A tryptophan near the C-terminus of FliS, the flagellar secretion chaperone of Serpentinimonas, sets a broad aromatic ring into an otherwise largely aliphatic helical surface. That surface is the site for a 72-residue helical minibinder. All structures and binding effects described here come from computation, and none has been measured in a laboratory.

The target sequence: MIPPANRSARAYASVALDSRADGSGPHEVVMLLFEGLLERITLGRLAIEQRDVNNKIRHLDRALQILGEGLRTHLDTKAGGELALQLDGLYAYCSVRLLHANAHSDTAALDEVHGLIKQVADAWRETRP

The starting binder: SIERLHKKALKLQKKVAKLKERIEEDDDEDDEERERLFKLYRIFVTLMVLLAYGRYDKAEEFLEKNEDIIDQ

In each round a script makes swaps in the template, the best binder so far, and the variant is compared with it.

Round 1. What happens with I2V/M48Y?

Prediction: the pair is severely damaging. In the binder's first helix, position 2 only grazes target Ala79 with either side chain. In its second helix, Met48 lies against target Leu83 and Leu87. Tyrosine keeps both, reaches Gln86 and hydrogen-bonds to the Leu87 backbone. Added contacts do not guarantee a better fit, and a rigid ring may sit less comfortably here than flexible methionine.

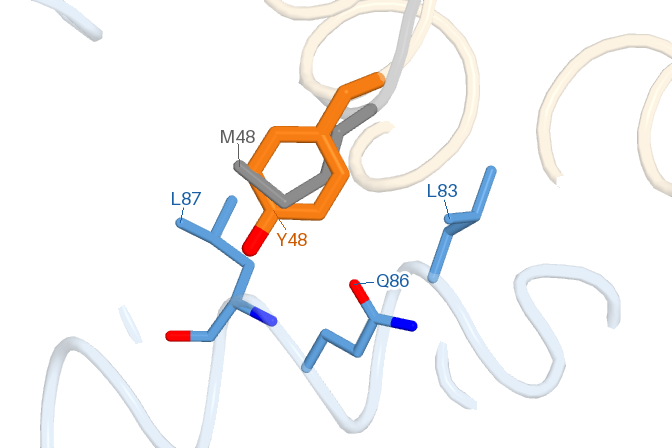
M48Y beside target Leu83, Gln86 and Leu87, with the old side chain gray, the new one orange and target residues blue. These views use one predicted model apiece and draw its polar contacts as dashes; the description keeps to bonds found in a majority of the models.

Round 2. How does I2L/R55M fare?

Prediction: binding is weaker. Binder position 2 stays peripheral. Arg55, in the loop after the binder's second helix, rests on target Trp124, and methionine keeps that contact while adding target His27. Losing a positive charge beside an aromatic ring could matter, but the contacts leave the decline unexplained.

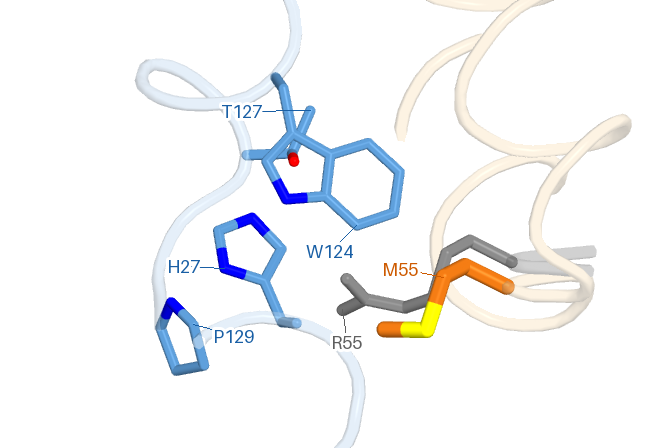
R55M with target His27, Trp124, Thr127 and Pro129.

Round 3. What follows from Y53F/Y56L?

Prediction: binding is much weaker, and no reliable complex emerges. Binder Tyr53, ending the second helix, nestles among target His74, Leu75, Leu87 and Trp124, with hydrogen bonds to Tyr91 and the Leu71 backbone. Binder Tyr56, opening the third helix, hydrogen-bonds to target Asp76 and the Ala79 backbone. Both hydroxyls vanish at once, so either loss could be responsible.

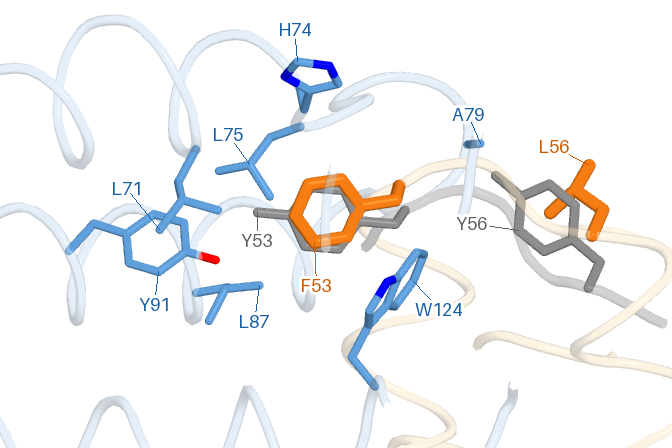
Y53F/Y56L with target Leu71, His74, Leu75, Ala79, Leu87, Tyr91 and Trp124.

Round 4. And L50A/A52L, both in the second helix?

Prediction: these swaps are heavily damaging. Shortening binder Leu50 leaves it barely reaching target Thr127. Binder Ala52 sits against target Ala84 and Leu87 and shares a backbone hydrogen bond with Asp76. Leucine retains these and adds Leu75 and Leu83, but binder Met48 and Leu51 lose their hold on Leu83. The extra bulk may be shifting the helix.

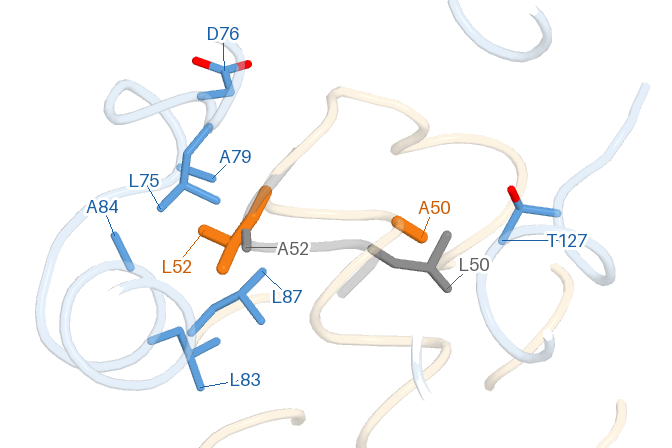
L50A/A52L with target Leu75, Asp76, Ala79, Leu83, Ala84, Leu87 and Thr127.

Round 5. What does L50F/L51F do?

Prediction: binding weakens sharply. In the template, binder Leu50 meets target Thr127 and binder Leu51 meets target Leu83. Phenylalanine is hydrophobic too, but wider and stiffer. The variant has no dependable placement, so crowding is only a guess.

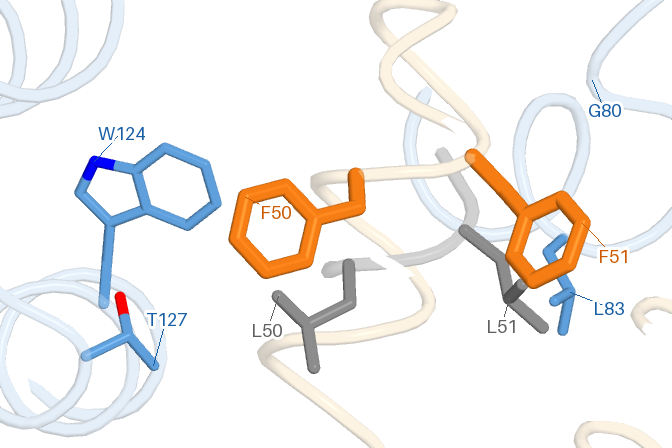
L50F/L51F with target Gly80, Leu83, Trp124 and Thr127.

Round 6. Where does A9L/L50F lead?

Prediction: the combination is very damaging, again leaving the binding mode uncertain. Ala9, in the binder's first helix, only skims target Leu83, and leucine could overfill the gap. Phe50 now appears in two poor variants, which casts suspicion on it without isolating it.

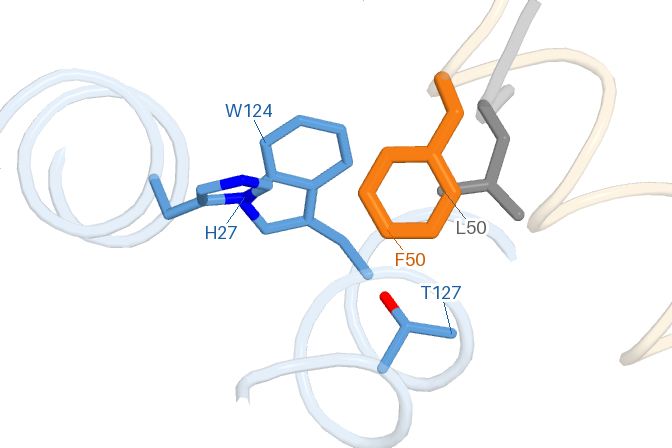
L50F with target His27, Trp124 and Thr127.

Round 7. What comes of H6I/T46A?

Prediction: binding is weaker. In the first helix, binder His6 touches target Gly80 and Leu83 and hydrogen-bonds to the Gly80 backbone. Isoleucine keeps only Leu83. In the second helix, Ala46 settles against target Ala123, which threonine hardly reached. Meanwhile binder Tyr53 slips off target Leu87 and Trp124, and these losses may outweigh the gains. The starting design remains the template.

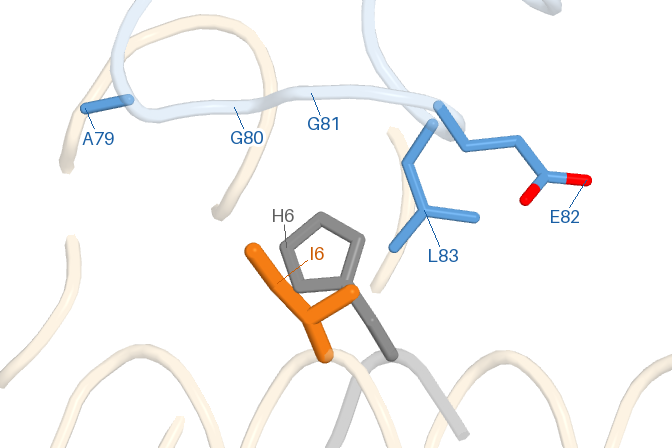
H6I with target Ala79, Gly80, Gly81, Glu82 and Leu83.

Round 8. How about L10S/Y53F?

Prediction: binding is far weaker, with no trustworthy pose. Leu10, in the binder's first helix, covers target Glu82 and Leu83, a job for which serine is small and polar. Binder position 53 also loses its hydroxyl, so two plausible causes are entangled.

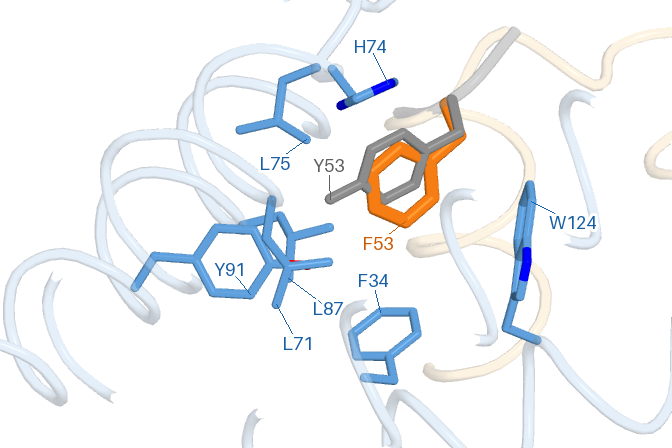
Y53F laid onto the template's pose, with target Phe34, Leu71, His74, Leu75, Leu87, Tyr91 and Trp124.

Round 9. What is the effect of F44W/Y53Q?

Prediction: it is severely damaging, and the model cannot place the binder confidently. Phe44, in the binder's second helix, leans on target Leu83, where tryptophan would need more room. Glutamine at binder position 53 can form hydrogen bonds, but probably cannot replace a ring that fills a pocket.

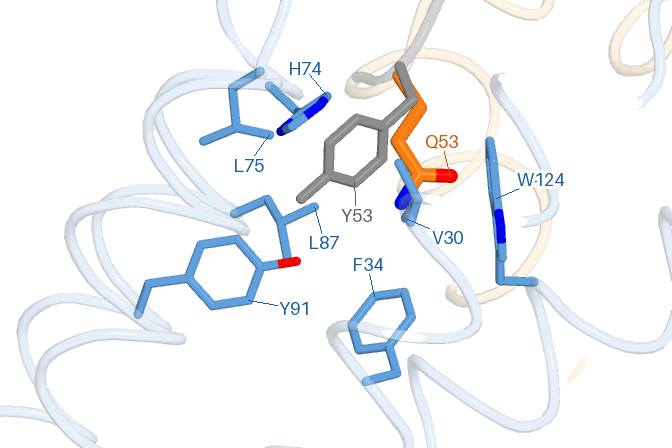
Y53Q laid onto the template's pose, with target Val30, Phe34, His74, Leu75, Leu87, Tyr91 and Trp124.

Round 10. What should we expect of Q13K/A52F?

Prediction: binding drops steeply, and no convincing complex forms. Gln13, in the binder's first helix, hydrogen-bonds to target Gln86, and lysine trades its amide for a charge. Phenylalanine at binder position 52 puts a ring where the two backbones meet, probably too tight a spot.

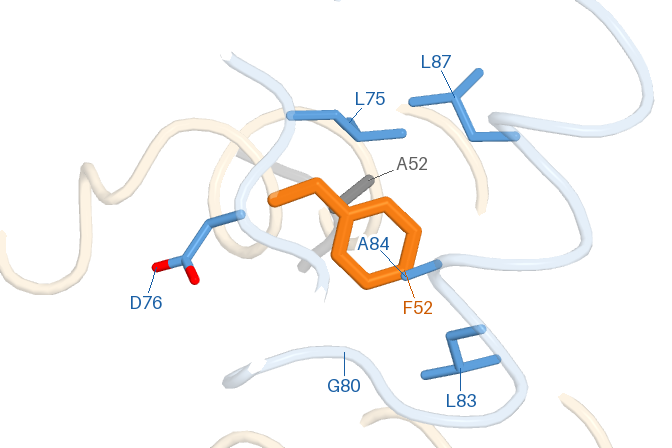
A52F with target Leu75, Asp76, Gly80, Leu83, Ala84 and Leu87.

Round 11. How does H6I/V49A turn out?

Prediction: the pair is advantageous and becomes the template. Binder Ile6 gives up histidine's hydrogen bond and, in this model, only brushes target residues 79 to 81. Val49, in the binder's second helix, touches target Val120, Ala123 and Trp124, whereas alanine keeps just Trp124. Binder Tyr56 gains a hydrogen bond to the target's Gly80 backbone.

A smaller side chain may let the helix seat more comfortably. Since H6I also appears in the weaker round 7 variant, V49A is the likelier contributor, though neither is tested alone.

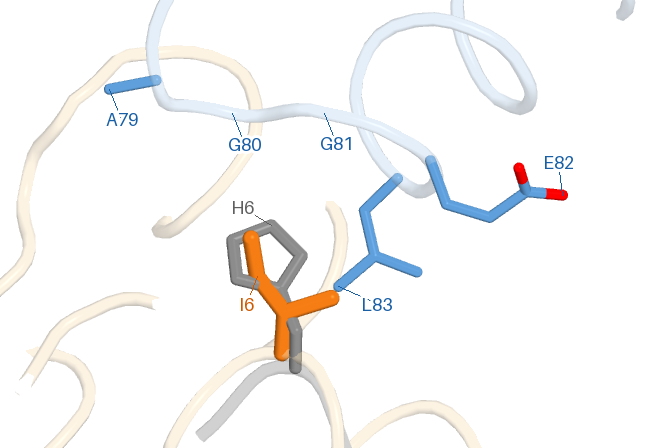
H6I with target Ala79, Gly80, Gly81, Glu82 and Leu83.

Round 12. What happens with Q13Y/R55L?

Prediction: binding is much weaker than the new template's. The binder loses the amide that pairs with target Gln86 and the long arginine lying on target Trp124. Without a credible pose, neither change can be singled out.

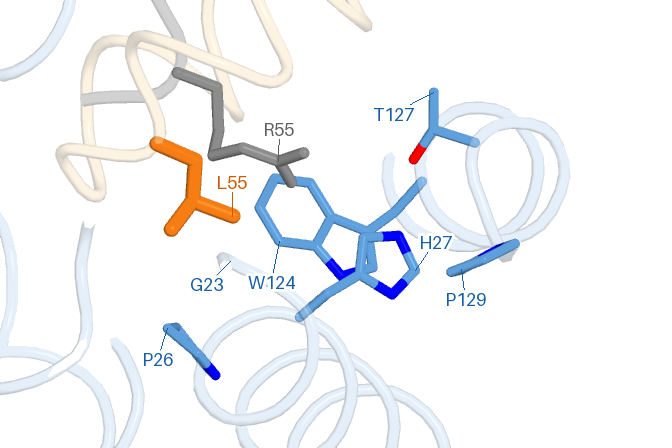
R55L with target Gly23, Pro26, His27, Trp124, Thr127 and Pro129.

Round 13. And A52S/R55Y?

Prediction: these swaps are damaging. Binder Ser52 adds hydrogen bonds to the backbone of target Leu83 and Ala84 but loses contact with Leu87. Binder Tyr55 keeps target Trp124 and both touches and hydrogen-bonds to His27, while binder Tyr56 loses its bond to Gly80. Burying a hydroxyl means stripping away its water, a cost the new bonds may not repay.

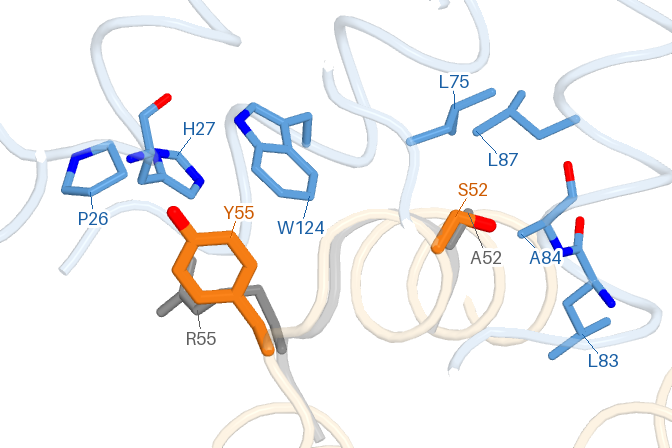
A52S/R55Y with target Pro26, His27, Leu75, Leu83, Ala84, Leu87 and Trp124.

Round 14. What does L51Q/Y56K bring?

Prediction: binding is far weaker, with no settled pose. Glutamine brings a polar group to the binder's contact with target Leu83. Lysine might in principle pair with target Asp76, but lacks the ring that binder Tyr56 lays over Ala79. Either change could be costly.

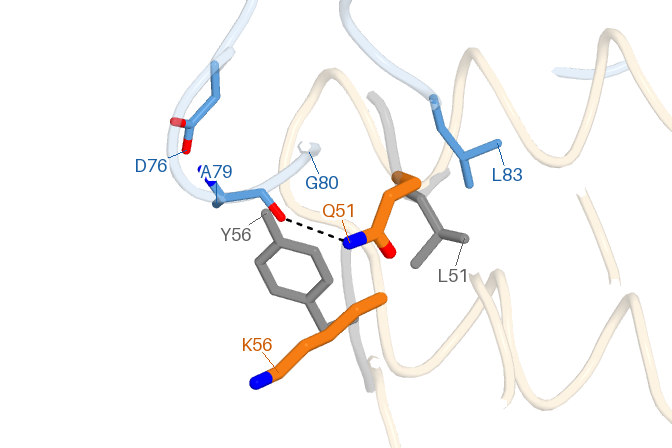
L51Q/Y56K with target Asp76, Ala79, Gly80 and Leu83.

Round 15. How does Y53W/Y56R fare?

Prediction: it is deeply damaging, and the placement is unreliable. Tryptophan is larger than binder Tyr53 and cannot put a polar group in the same place between target Leu71 and Tyr91. Arginine, like lysine, offers charge near target Asp76 at the expense of the binder's Tyr56 ring.

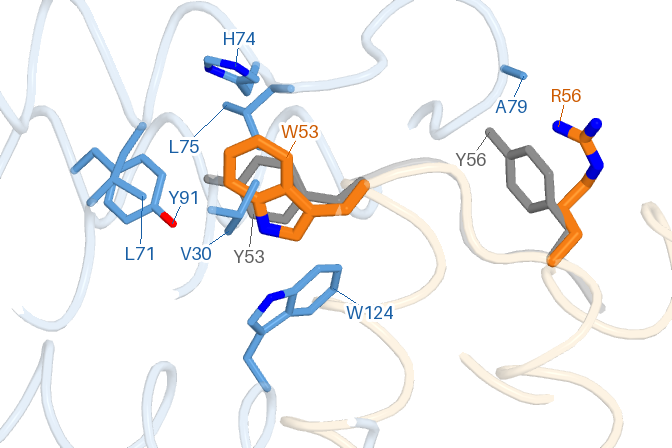
Y53W/Y56R laid onto the template's pose, with target Val30, Leu71, His74, Leu75, Ala79, Tyr91 and Trp124.

Round 16. What follows from T46A/R55F?

Prediction: binding is stronger, and both swaps join the template. Binder Ala46 fits against target Ala123, and Phe55 extends the loop's reach from target Trp124 to Pro26 and His27. Binder Val45 and Phe62 gain contacts with target Ala123 and Thr127, respectively, although Tyr53 loses Leu87 and Tyr56 loses its Gly80 bond.

A nonpolar ring plausibly suits this patch of target rings. Reaching His27 is no guarantee, since methionine and tyrosine do so in weaker variants. T46A also appears in a weaker variant, so the credit stays with the pair.

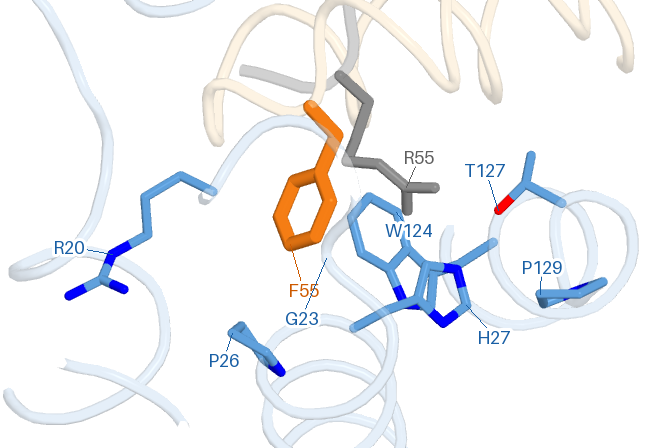
R55F with target Arg20, Gly23, Pro26, His27, Trp124, Thr127 and Pro129.

Round 17. What comes of L50K/D57Y?

Prediction: binding is greatly weakened. Binder Leu50 now touches target Trp124 and Thr127, and lysine keeps only Thr127. Position 57, in the binder's third helix, has no consistent target contact either way. A charge replacing hydrophobic cover beside the tryptophan is the likelier problem, though an effect of Tyr57 on the binder itself remains possible.

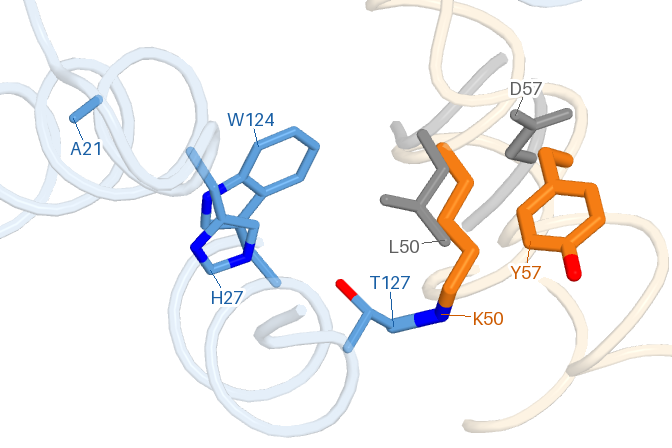
L50K/D57Y with target Ala21, His27, Trp124 and Thr127.

Round 18. Where does I6L/Y53F lead?

Prediction: the pair is severely damaging. Binder Leu6 touches target Gly80 and Leu83, just as Ile6 does in the current template. Phe53 still fills the pocket, but the hydrogen bonds to target Tyr91 and the Leu71 backbone are gone, and binder Met48 loses target Leu87. With so little changing at position 6, this is the clearest suggestion that the Tyr53 hydroxyl matters.

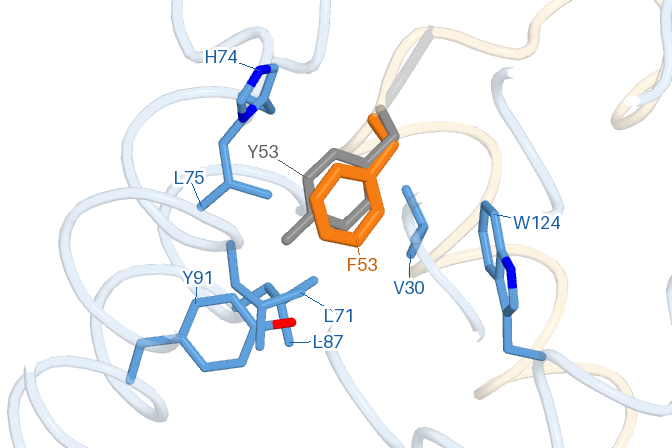
Y53F with target Val30, Leu71, His74, Leu75, Leu87, Tyr91 and Trp124.

Round 19. What is the effect of V45A/D57E?

Prediction: the swaps are tolerated, leaving binding about the same, and the template stays. Val45, in the binder's second helix, touches target Val120 and Ala123, while alanine scarcely reaches Ala123. Binder Arg42 picks up contacts with target Ala123 and Glu126, perhaps compensating. Glu57 makes no lasting target contact.

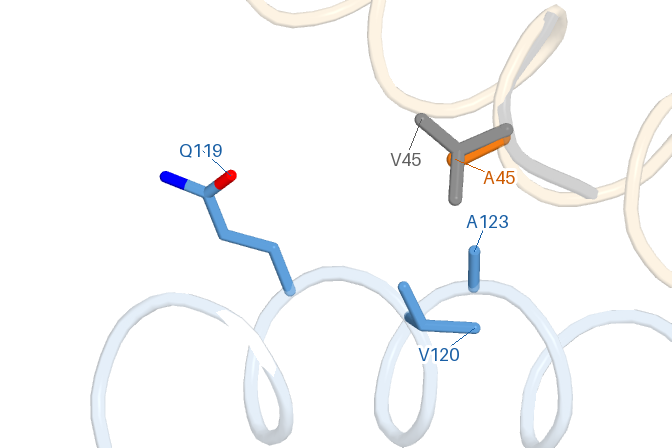
V45A with target Gln119, Val120 and Ala123.

The best design is therefore the round 16 variant, carrying H6I/T46A/V49A/R55F. Its interface is modelled with confidence, and its predicted binding is much stronger than the starting design's.

Its sequence: SIERLIKKALKLQKKVAKLKERIEEDDDEDDEERERLFKLYRIFVALMALLAYGFYDKAEEFLEKNEDIIDQ

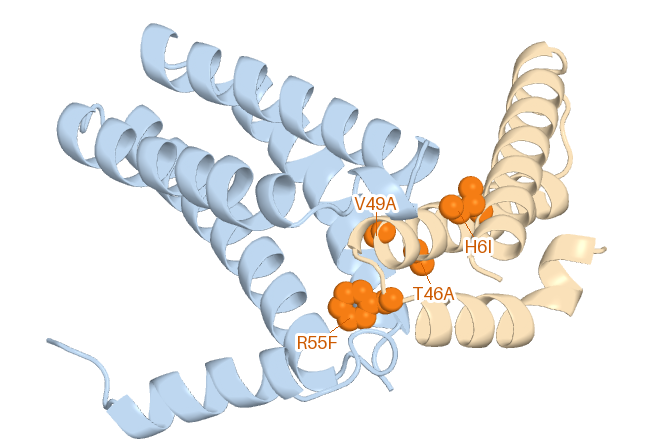
The final complex, with the target pale blue, the binder pale orange and side chains that differ from the start as orange spheres.

So what does this target want? Swaps come in pairs, so each lesson is an inference. The predictions favor tyrosine at binder position 53, with its ring among target Val30, His74, Leu75 and Trp124 and its hydroxyl bonded to Tyr91 and the Leu71 backbone. They also favor Tyr56 beside target Asp76 and Ala79. Every variant replacing either tyrosine has far weaker predicted binding.

Where the binder's second helix presses close, the predictions favor alanine: at 46 against target Ala123, at 49 against Trp124 and at 52 against Ala84 and Leu87. Binder Leu50 and Phe55 add hydrophobic cover around target Trp124, while Ile6, Leu10, Phe44, Met48 and Leu51 surround target Leu83. At the rim, binder Gln13, Tyr41 and Arg42 supply polar partners for target Gln86, Gln119 and Glu126, respectively. Binder positions 45 and 57 appear to allow modest changes.

The predictions argue against larger rings at binder positions 44, 48, 50 and 51, against bulk or a hydroxyl at 52, and against polar or charged replacements for the interface leucines. They favor a close fit and a few well-placed hydrogen bonds over simply making more contacts.